# A nanobody against a Rhizobacter diguanylate cyclase

The nanobody covers a patch of *Rhizobacter* sp. diguanylate cyclase where a helix lies beside a stretch of strand and loop. The patch offers small hydrophobic side chains, exposed backbone, a histidine and a glutamate. All structures and binding outcomes here are computational estimates, and none has been measured.

Target sequence: MTDPARSFSATKIMPRHTGAASAAPASGMPSPEPLGPAIERQLAACRRNGTMLAVLSMSLHGLDAVRHCHGEAVEEQVRQAAWARLQSRLRGSDRAVRVGQDEFGAVLLNARRLAAGIVEARLAGALCEPYGIGALEIVISIRAGTAVFPHAGSTGEGLADVAARSRGLADGRTAPVNDHASHPGQAGDGPSAARLTDTCTTP

Starting nanobody: EVQLVESGGGLVQAGGSLGLSCSASGLTFPIVIMGWYRQAPGKQREFVARIHRNGRTKYADTVKGRFTISRDNAKNTVYLQMNSLKPEDTAVYYCSSLARYSGRYWGQGTLVTVSS

Folding the sequences together gives this model.
């Protein structure tokens, strides 16, 4: 959706950021940023302290179907509610990161590998719970993956890549059956494989 | 078009048991939560029980220990076993299904009458 006509004439009395351009401020969602650099900012302390760090990569799926069923306003409200829910379920020491329109990350300090899987399941499960949007109840699908420093890599970018592959994005799915999100088959063979399927349906 | 069809309602004496079932058809998206609500004459519809696709359940306090909800994900069918029925359980019971993305659907209801 675009508002090219909102390129305002020079005679406007207010900065272009007044209400006409202000659709974003009420959302509370940050601008997307790359996950690798966000991880890297935390790694120096982990290296000094000999501690582990877990990275979660999460993608929201089905928002196009939500838009089709209920329109763009509901779609955006679900997105915003999902971001808020992620933040509410993290500890103060953890960092939520918006990586793309429908992609979130989390950087979890002092998270051992086994605990990372438990937190992944808990957060993905929470994001799969219904969202109350006015009188509507909307459920979306979440895919998630993990990487744990130092086991899965030594750099922020490397860890972000492993977490994304663990999320199970698979390219090349045949067109007629594309109701599922496709993820690389990051069977997470780092060990306890992250699930490629809709995490909302697993216990 | 999504359709939810309840069955199993009827007349039963207090203390008796009754099983309800509900099948969903015409779905585009998977059903995450199936459940039962009821509406007694002159009252608002109230929650009875629900079950998540992953097996988690929740019950209204007034039915805990007497009612059991279960589902068959492959058949898109939810069941409500009602035991130790009381006259206060008399109501129209509505099946509900919450599908991903598209939201909640309702059945037409099935009458349960519990006589003294």
């Amino acid at each position: 959706m675009t508002d090219p006509a909102r390129s305002f004439s020079a005679t406007k009395i207010m900065p272009r950021h007044t209400g006409a351009a202000s659709a974003a401020p009420a959302s509370g969602m940050p601008s997307p940023e790359p996950l690798g650099p966000a991880i890297e900012r935390q790694l120096a302390a982990c290296r000094r302290n000999g501690t582990m760090l877990a990275v979660l990569s999460m993608s929201l799926h089905g928002l196009d179907a939500v838009r089709h069923c209920h329109g763009e306003a509901v779609e955006e409200q679900v997105r915003q509610a999902a971001w808020a829910r992620l933040q509410s379920r993290l500890r103060g020491s953890d960092r939520a990161v918006r990586v793309g329109q429908d992609e979130f990350g989390a950087v979890l300090l002092n998270a051992r590998r086994l605990a990372a899987g438990i937190v992944e399941a808990r957060l993905a499960g929470a994001l799969c719970e219904p969202y109350g949007i006015g009188a509507l109840e909307i459920v979306i699908s979440i895919r998630a993956g993990t990487a744990v420093f130092p086991h899965a890599g030594s750099t922020g970018e490397g860890l972000a890549d492993v977490a994304a592959r663990s999320r199970g994005l698979a390219d090349g799915r045949t067109a007629p059956v594309n109701d599922h999100a496709s993820h690389p088959g990051q069977a997470g063979d780092g060990p306890s494989a992250a699930r490629l399927t809709d995490t909302c349906t697993t216990p | 078009e999504v359709q939810l069809v309840e069955s199993g309602g009827g007349l039963v004496q207090a203390g008796g048991s009754l099983g309800l079932s509900c099948s969903a058809s015409g779905l585009t998206f998977p059903i995450v939560i199936m459940g039962w609500y009821r509406q007694a004459p002159g009252k608002q519809r109230e929650f009875v029980a629900r079950i998540h696709r992953n097996g988690r359940t929740k019950y209204a306090d007034t039915v805990k220990g007497r009612f059991t909800i279960s589902r068959d994900n492959a058949k898109n069918t939810v069941y409500l076993q009602m035991n130790s029925l009381k006259p206060e359980d008399t109501a129209v019971y509505y099946c509900s299904s919450l599908a991903r993305y598209s939201g909640r659907y309702w059945g037409q209801g099935t009458l349960v009458t519990v006589s003294s």

Numbering runs sequentially along each chain and follows no antibody scheme. Each step changes the parent, the best design so far, and is compared with it.

## Step 1: Val32Tyr + Ser102Gly

This pair is predicted to diminish binding sharply. In the parent, CDR1 Val32 rests against target Val139, and the backbone of CDR3 Ser102 hydrogen-bonds to target His70. The variant has no reliable placement. Tyrosine's bulk or glycine's flexibility could be responsible, and neither is kept.

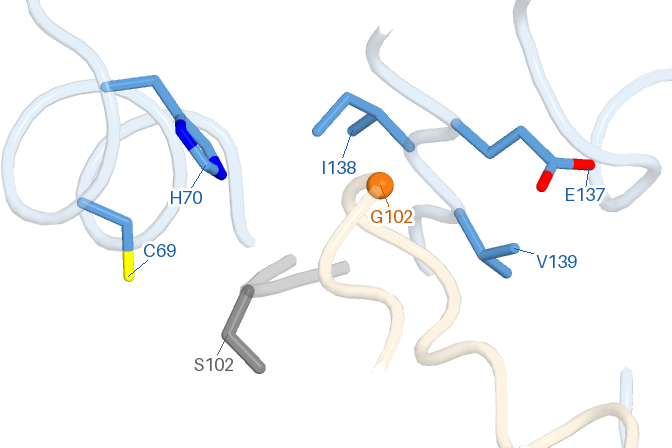
Ser102Gly is overlaid on the parent's pose near target His70 and Glu137, with the old side chain gray, the new orange and target residues blue. Each close-up shows one of several predicted models, with close polar atoms joined by dashes; the description keeps to bonds found in a majority of the models.

## Step 2: Phe29Met + Ser102Asn

The modelled interaction gets much weaker, and the parent stays. CDR1 Phe29 lies against Ala65 on the target helix, and methionine replaces its rigid ring with a flexible chain. No dependable pose emerges to show whether that matters more than the asparagine at 102.

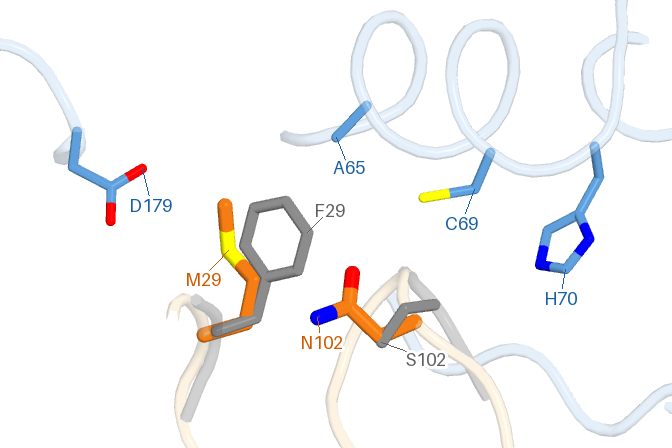
Phe29Met and Ser102Asn are laid onto the parent's pose near target Ala65, Cys69 and His70.

## Step 3: Phe29Tyr + Ser102Gln

The variant outperforms its parent in silico, and both changes are carried forward. Tyr29 preserves the aromatic contact with target Ala65, while Gln102 retains the backbone bond to target His70. The pose shifts, and CDR3 Arg104 now packs against target Glu137 as well as forming its existing salt bridge. That closer fit may help, but neither change can be credited alone.

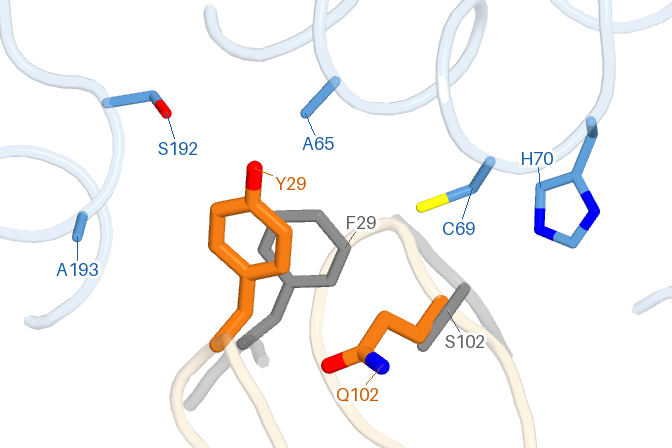
Phe29Tyr and Ser102Gln appear near target Ala65 and His70, with the old binder laid onto the new pose.

## Step 4: Val32Arg + Arg50Glu

The result is a predicted loss, so both changes are dropped. Binder Val32 now only grazes target Val139, whereas Arg32 packs against it and hydrogen-bonds to the target's Cys128 backbone. In the shifted pose, binder Arg100 also bonds to target Ser141 and the Thr202 backbone. CDR2 position 50 makes no lasting contact with either charge. These added contacts leave the loss unexplained.

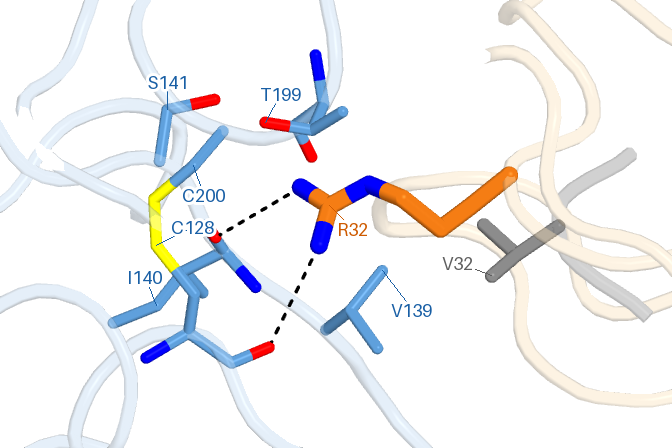
Val32Arg is shown near target Cys128, Val139 and Ser141.

## Step 5: Pro30Gly + Tyr101His

This variant underperforms badly in silico and is set aside. CDR3 Tyr101 spans both parts of the target patch, packing against Gly62, Ala65, Val66 and Ile140 while its backbone bonds to His70 and the Val139 backbone. The variant finds no convincing pose. A smaller, more polar histidine may fill that space poorly, although losing CDR1 Pro30, which has no stable target contact, could also loosen its loop.

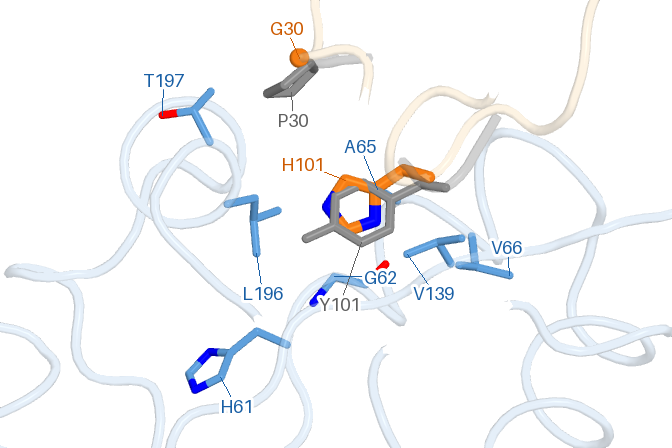
Pro30Gly and Tyr101His are superimposed on the parent's pose near target Gly62, Ala65, Val66 and Val139.

## Step 6: Gly103Asn

A large predicted loss follows, leaving the parent in place. CDR3 Gly103 only brushes target Glu137, and with asparagine the complex cannot be placed reliably. This parent may have difficulty accommodating the added side chain.

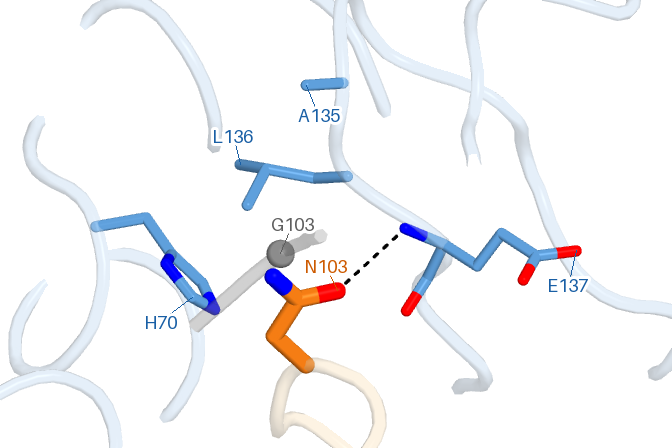
Gly103Asn is shown with target His70, Leu136 and Glu137.

## Step 7: Tyr29Ile

The modelled interaction weakens greatly, and the change is discarded. Binder Tyr29 lies on target Ala65, while the isoleucine variant has no settled pose. Since phenylalanine also makes this contact, a flat ring probably suits it better than a branched aliphatic chain.

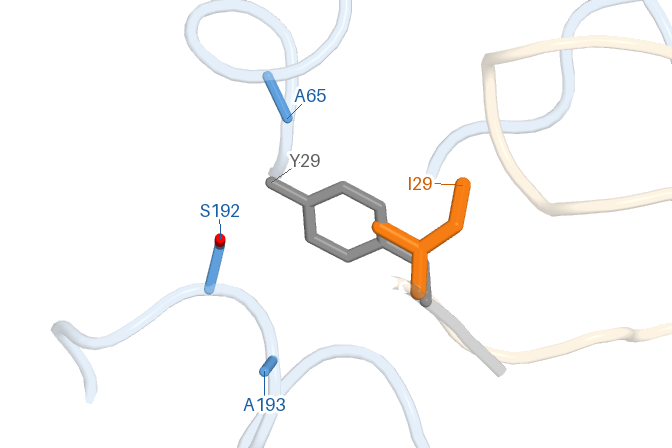
Tyr29Ile is overlaid on the parent's pose beside target Ala65, Ser192 and Ala193.

## Step 8: Arg53His + Arg104Tyr

Predicted binding falls steeply, and the parent is retained. CDR2 Arg53 has no persistent target contact, but binder Arg104 pairs with target Glu137. Neutral tyrosine cannot form that salt bridge, making it the likelier culprit, though the variant's pose is too uncertain to tell.

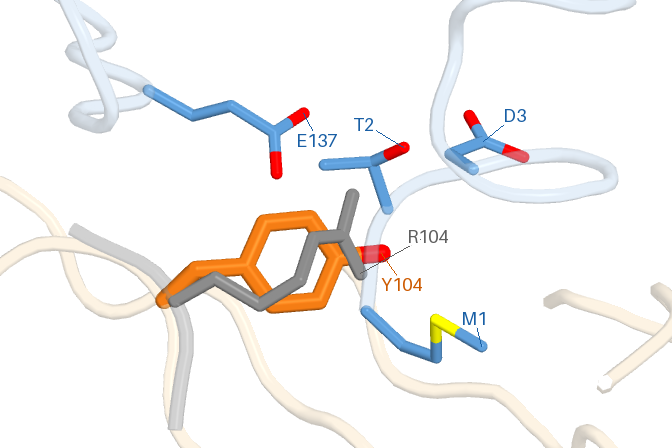
Arg104Tyr is placed on the parent's pose with target Glu137 and Met1 to Asp3.

## Step 9: Arg100Tyr + Tyr101Pro

Together these changes underperform by a wide margin in silico, and the pair is rejected. In the parent, CDR3 Arg100 leans on target Val139 and Tyr101 pairs with that residue's backbone. The variant yields no trustworthy pose. Proline removes both the ring and the backbone NH at 101, and may distort the loop.

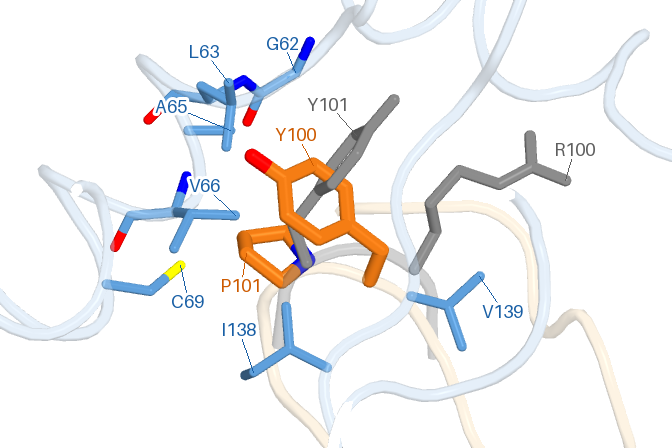
Arg100Tyr and Tyr101Pro are laid onto the parent's pose near target Ala65, Val66 and Val139.

## Step 10: Arg104His

This change is predicted to diminish binding severely and is not kept. The parent's packing and salt bridge with target Glu137 give way to an uncertain pose. Histidine is shorter than arginine and mostly neutral, so this result, like the tyrosine variant, suggests a need for a long, positive side chain.

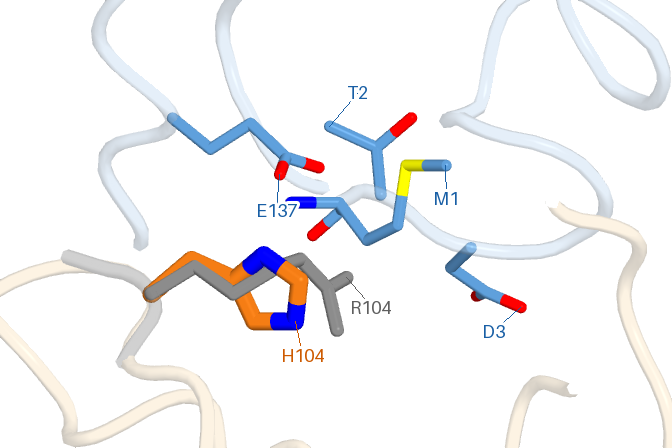
Arg104His is superimposed on the parent's pose with target Glu137 and Met1 to Asp3.

## Step 11: Tyr29Phe + Tyr101Thr

The modelled interaction is far weaker, so the parent stands. No credible pose remains. Binder Phe29 already contacts target Ala65 in the starting design, which points suspicion at Thr101. Threonine is probably too short to cover the helix and target Ile140 as tyrosine does.

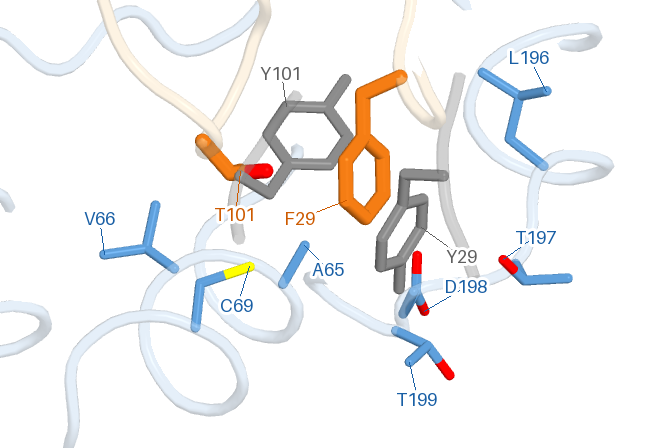
Tyr29Phe and Tyr101Thr are shown near target Ala65, Val66 and Cys69.

## Step 12: Arg50Pro + Ser96Glu

The pair brings a heavy predicted loss and is abandoned. Neither binder residue touches the target consistently in the parent, yet the variant has no well-defined placement. Contacts do not explain this, though proline or a new charge might disturb the structure supporting the loops.

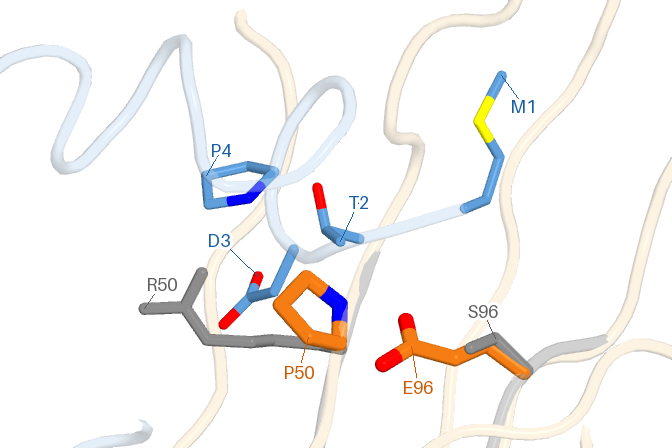
Arg50Pro and Ser96Glu are overlaid on the parent's pose with target Met1 to Pro4.

## Step 13: Pro30Tyr + Gly103His

This design falls far below the parent in silico and goes no further. Binder Pro30 has no regular target partner, and Gly103 just reaches target Glu137. Both changes add bulk and alter backbone flexibility, but without a reliable pose their effects cannot be separated.

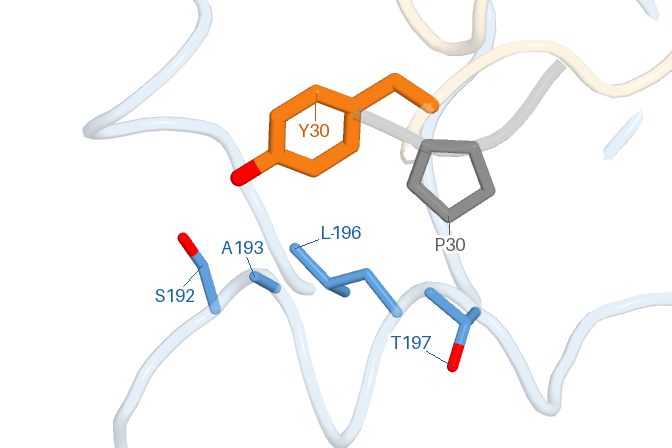
Pro30Tyr is laid onto the parent's pose near target Ala193, Leu196 and Thr197.

## Step 14: Arg100Tyr

The change is predicted to boost binding substantially, and the variant becomes the parent. Where binder Arg100 packs against target Val139, Tyr100 reaches Ile140 too. The pose shifts, bringing binder Val32 firmly back onto Val139. An aromatic ring plausibly suits these hydrophobic residues better than a charged chain. Because step 9 uses the same parent, its loss now points to Tyr101Pro.

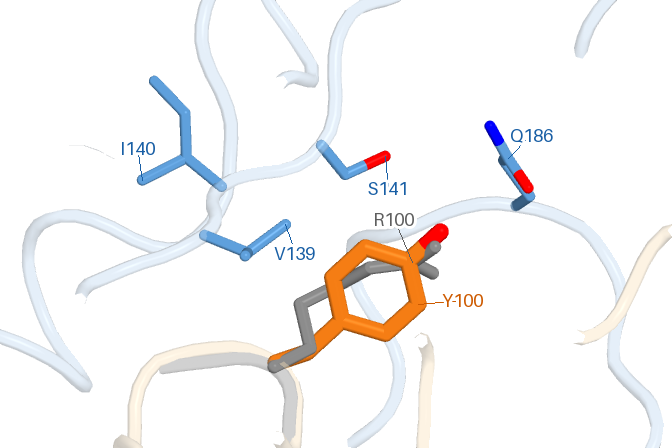
Arg100Tyr appears beside target Val139, Ile140 and Ser141, with the old binder laid onto the new pose.

## Step 15: Arg53His + Leu98Arg

The modelled interaction gets markedly weaker, and neither change survives. CDR3 Leu98 nestles against target Pro130, Glu137 and Val139, while binder Arg53 has no lasting contact. The variant lacks a dependable pose. Charge may be unwelcome in leucine's largely nonpolar seat, but Arg53His appears in both this loss and step 8 and may contribute.

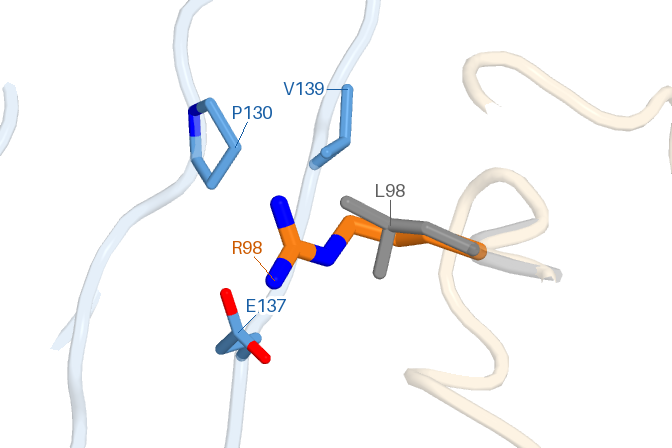
Leu98Arg is overlaid on the parent's pose among target Pro130, Glu137 and Val139.

## Step 16: Ile33Asn + Gly103Asn

The outcome is a predicted gain, and both changes are kept. Binder Gly103 only skims target His70 and Glu137, whereas Asn103 packs against target Leu136 and hydrogen-bonds to the Glu137 backbone. CDR1 position 33 has no steady contact in either parent or variant. The pose shifts, and binder Leu98 leaves target Pro130. Since Gly103Asn alone gives a predicted loss in step 6, its fit here may depend on Tyr100, Asn33 or both.

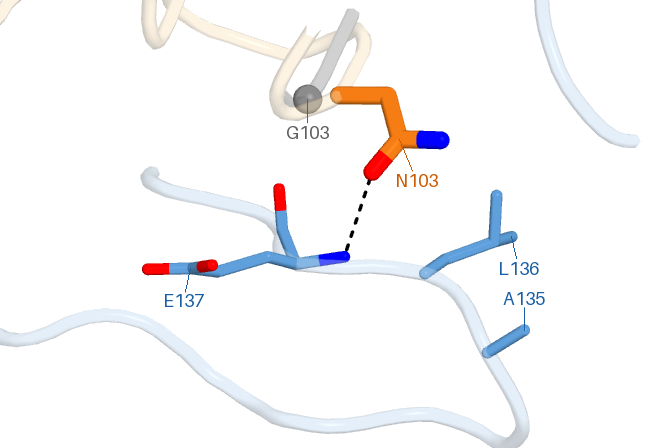
Gly103Asn appears beside target Ala135, Leu136 and Glu137, with the old binder laid onto the new pose.

## The resulting design

The best design overall carries Phe29Tyr + Ile33Asn + Arg100Tyr + Ser102Gln + Gly103Asn. It far outperforms the start in silico, with a confidently modelled interface.

Final nanobody: EVQLVESGGGLVQAGGSLGLSCSASGLTYPIVNMGWYRQAPGKQREFVARIHRNGRTKYADTVKGRFTISRDNAKNTVYLQMNSLKPEDTAVYYCSSLAYYQNRYWGQGTLVTVSS

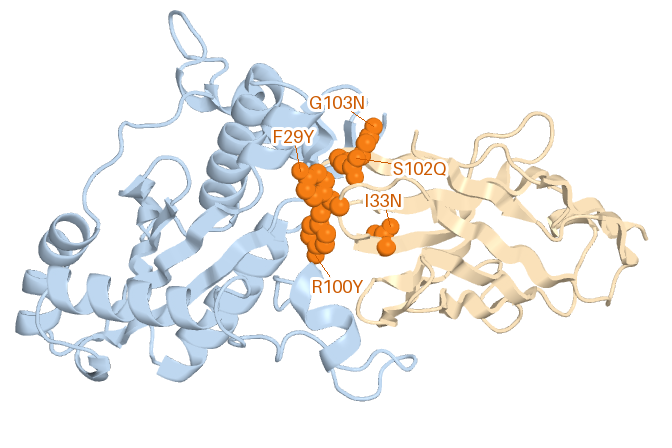
The whole final complex shows the target pale blue, the binder pale orange and side chains differing from the start as orange spheres.

## What this target wants

The predictions favor an interface led by CDR3 and centred on Tyr101. This residue packs against target Gly62, Ala65 and Ile140 and hydrogen-bonds to His70, Ser141 and the Val139 backbone. Target Val139 suits hydrophobic neighbours, supplied by binder Val32, Leu98 and the ring of Tyr100, while target Ala65 suits an aromatic residue at binder position 29.

Among polar contacts, the models favor binder Arg104 opposite target Glu137. Binder Gln102 holds target His70 through its backbone, so its side-chain requirement is less clear. Binder Asn103 can reach the target's Glu137 backbone, but is favored only alongside Tyr100 and Asn33.

The predictions argue against shrinking Tyr101, removing the ring at 29 or neutralising Arg104. Arginine at 32 or 98 also looks unpromising, although each is tested only with a second change. Extra hydrogen bonds alone do not ensure a predicted gain, and a change's value can depend on the rest of the binder.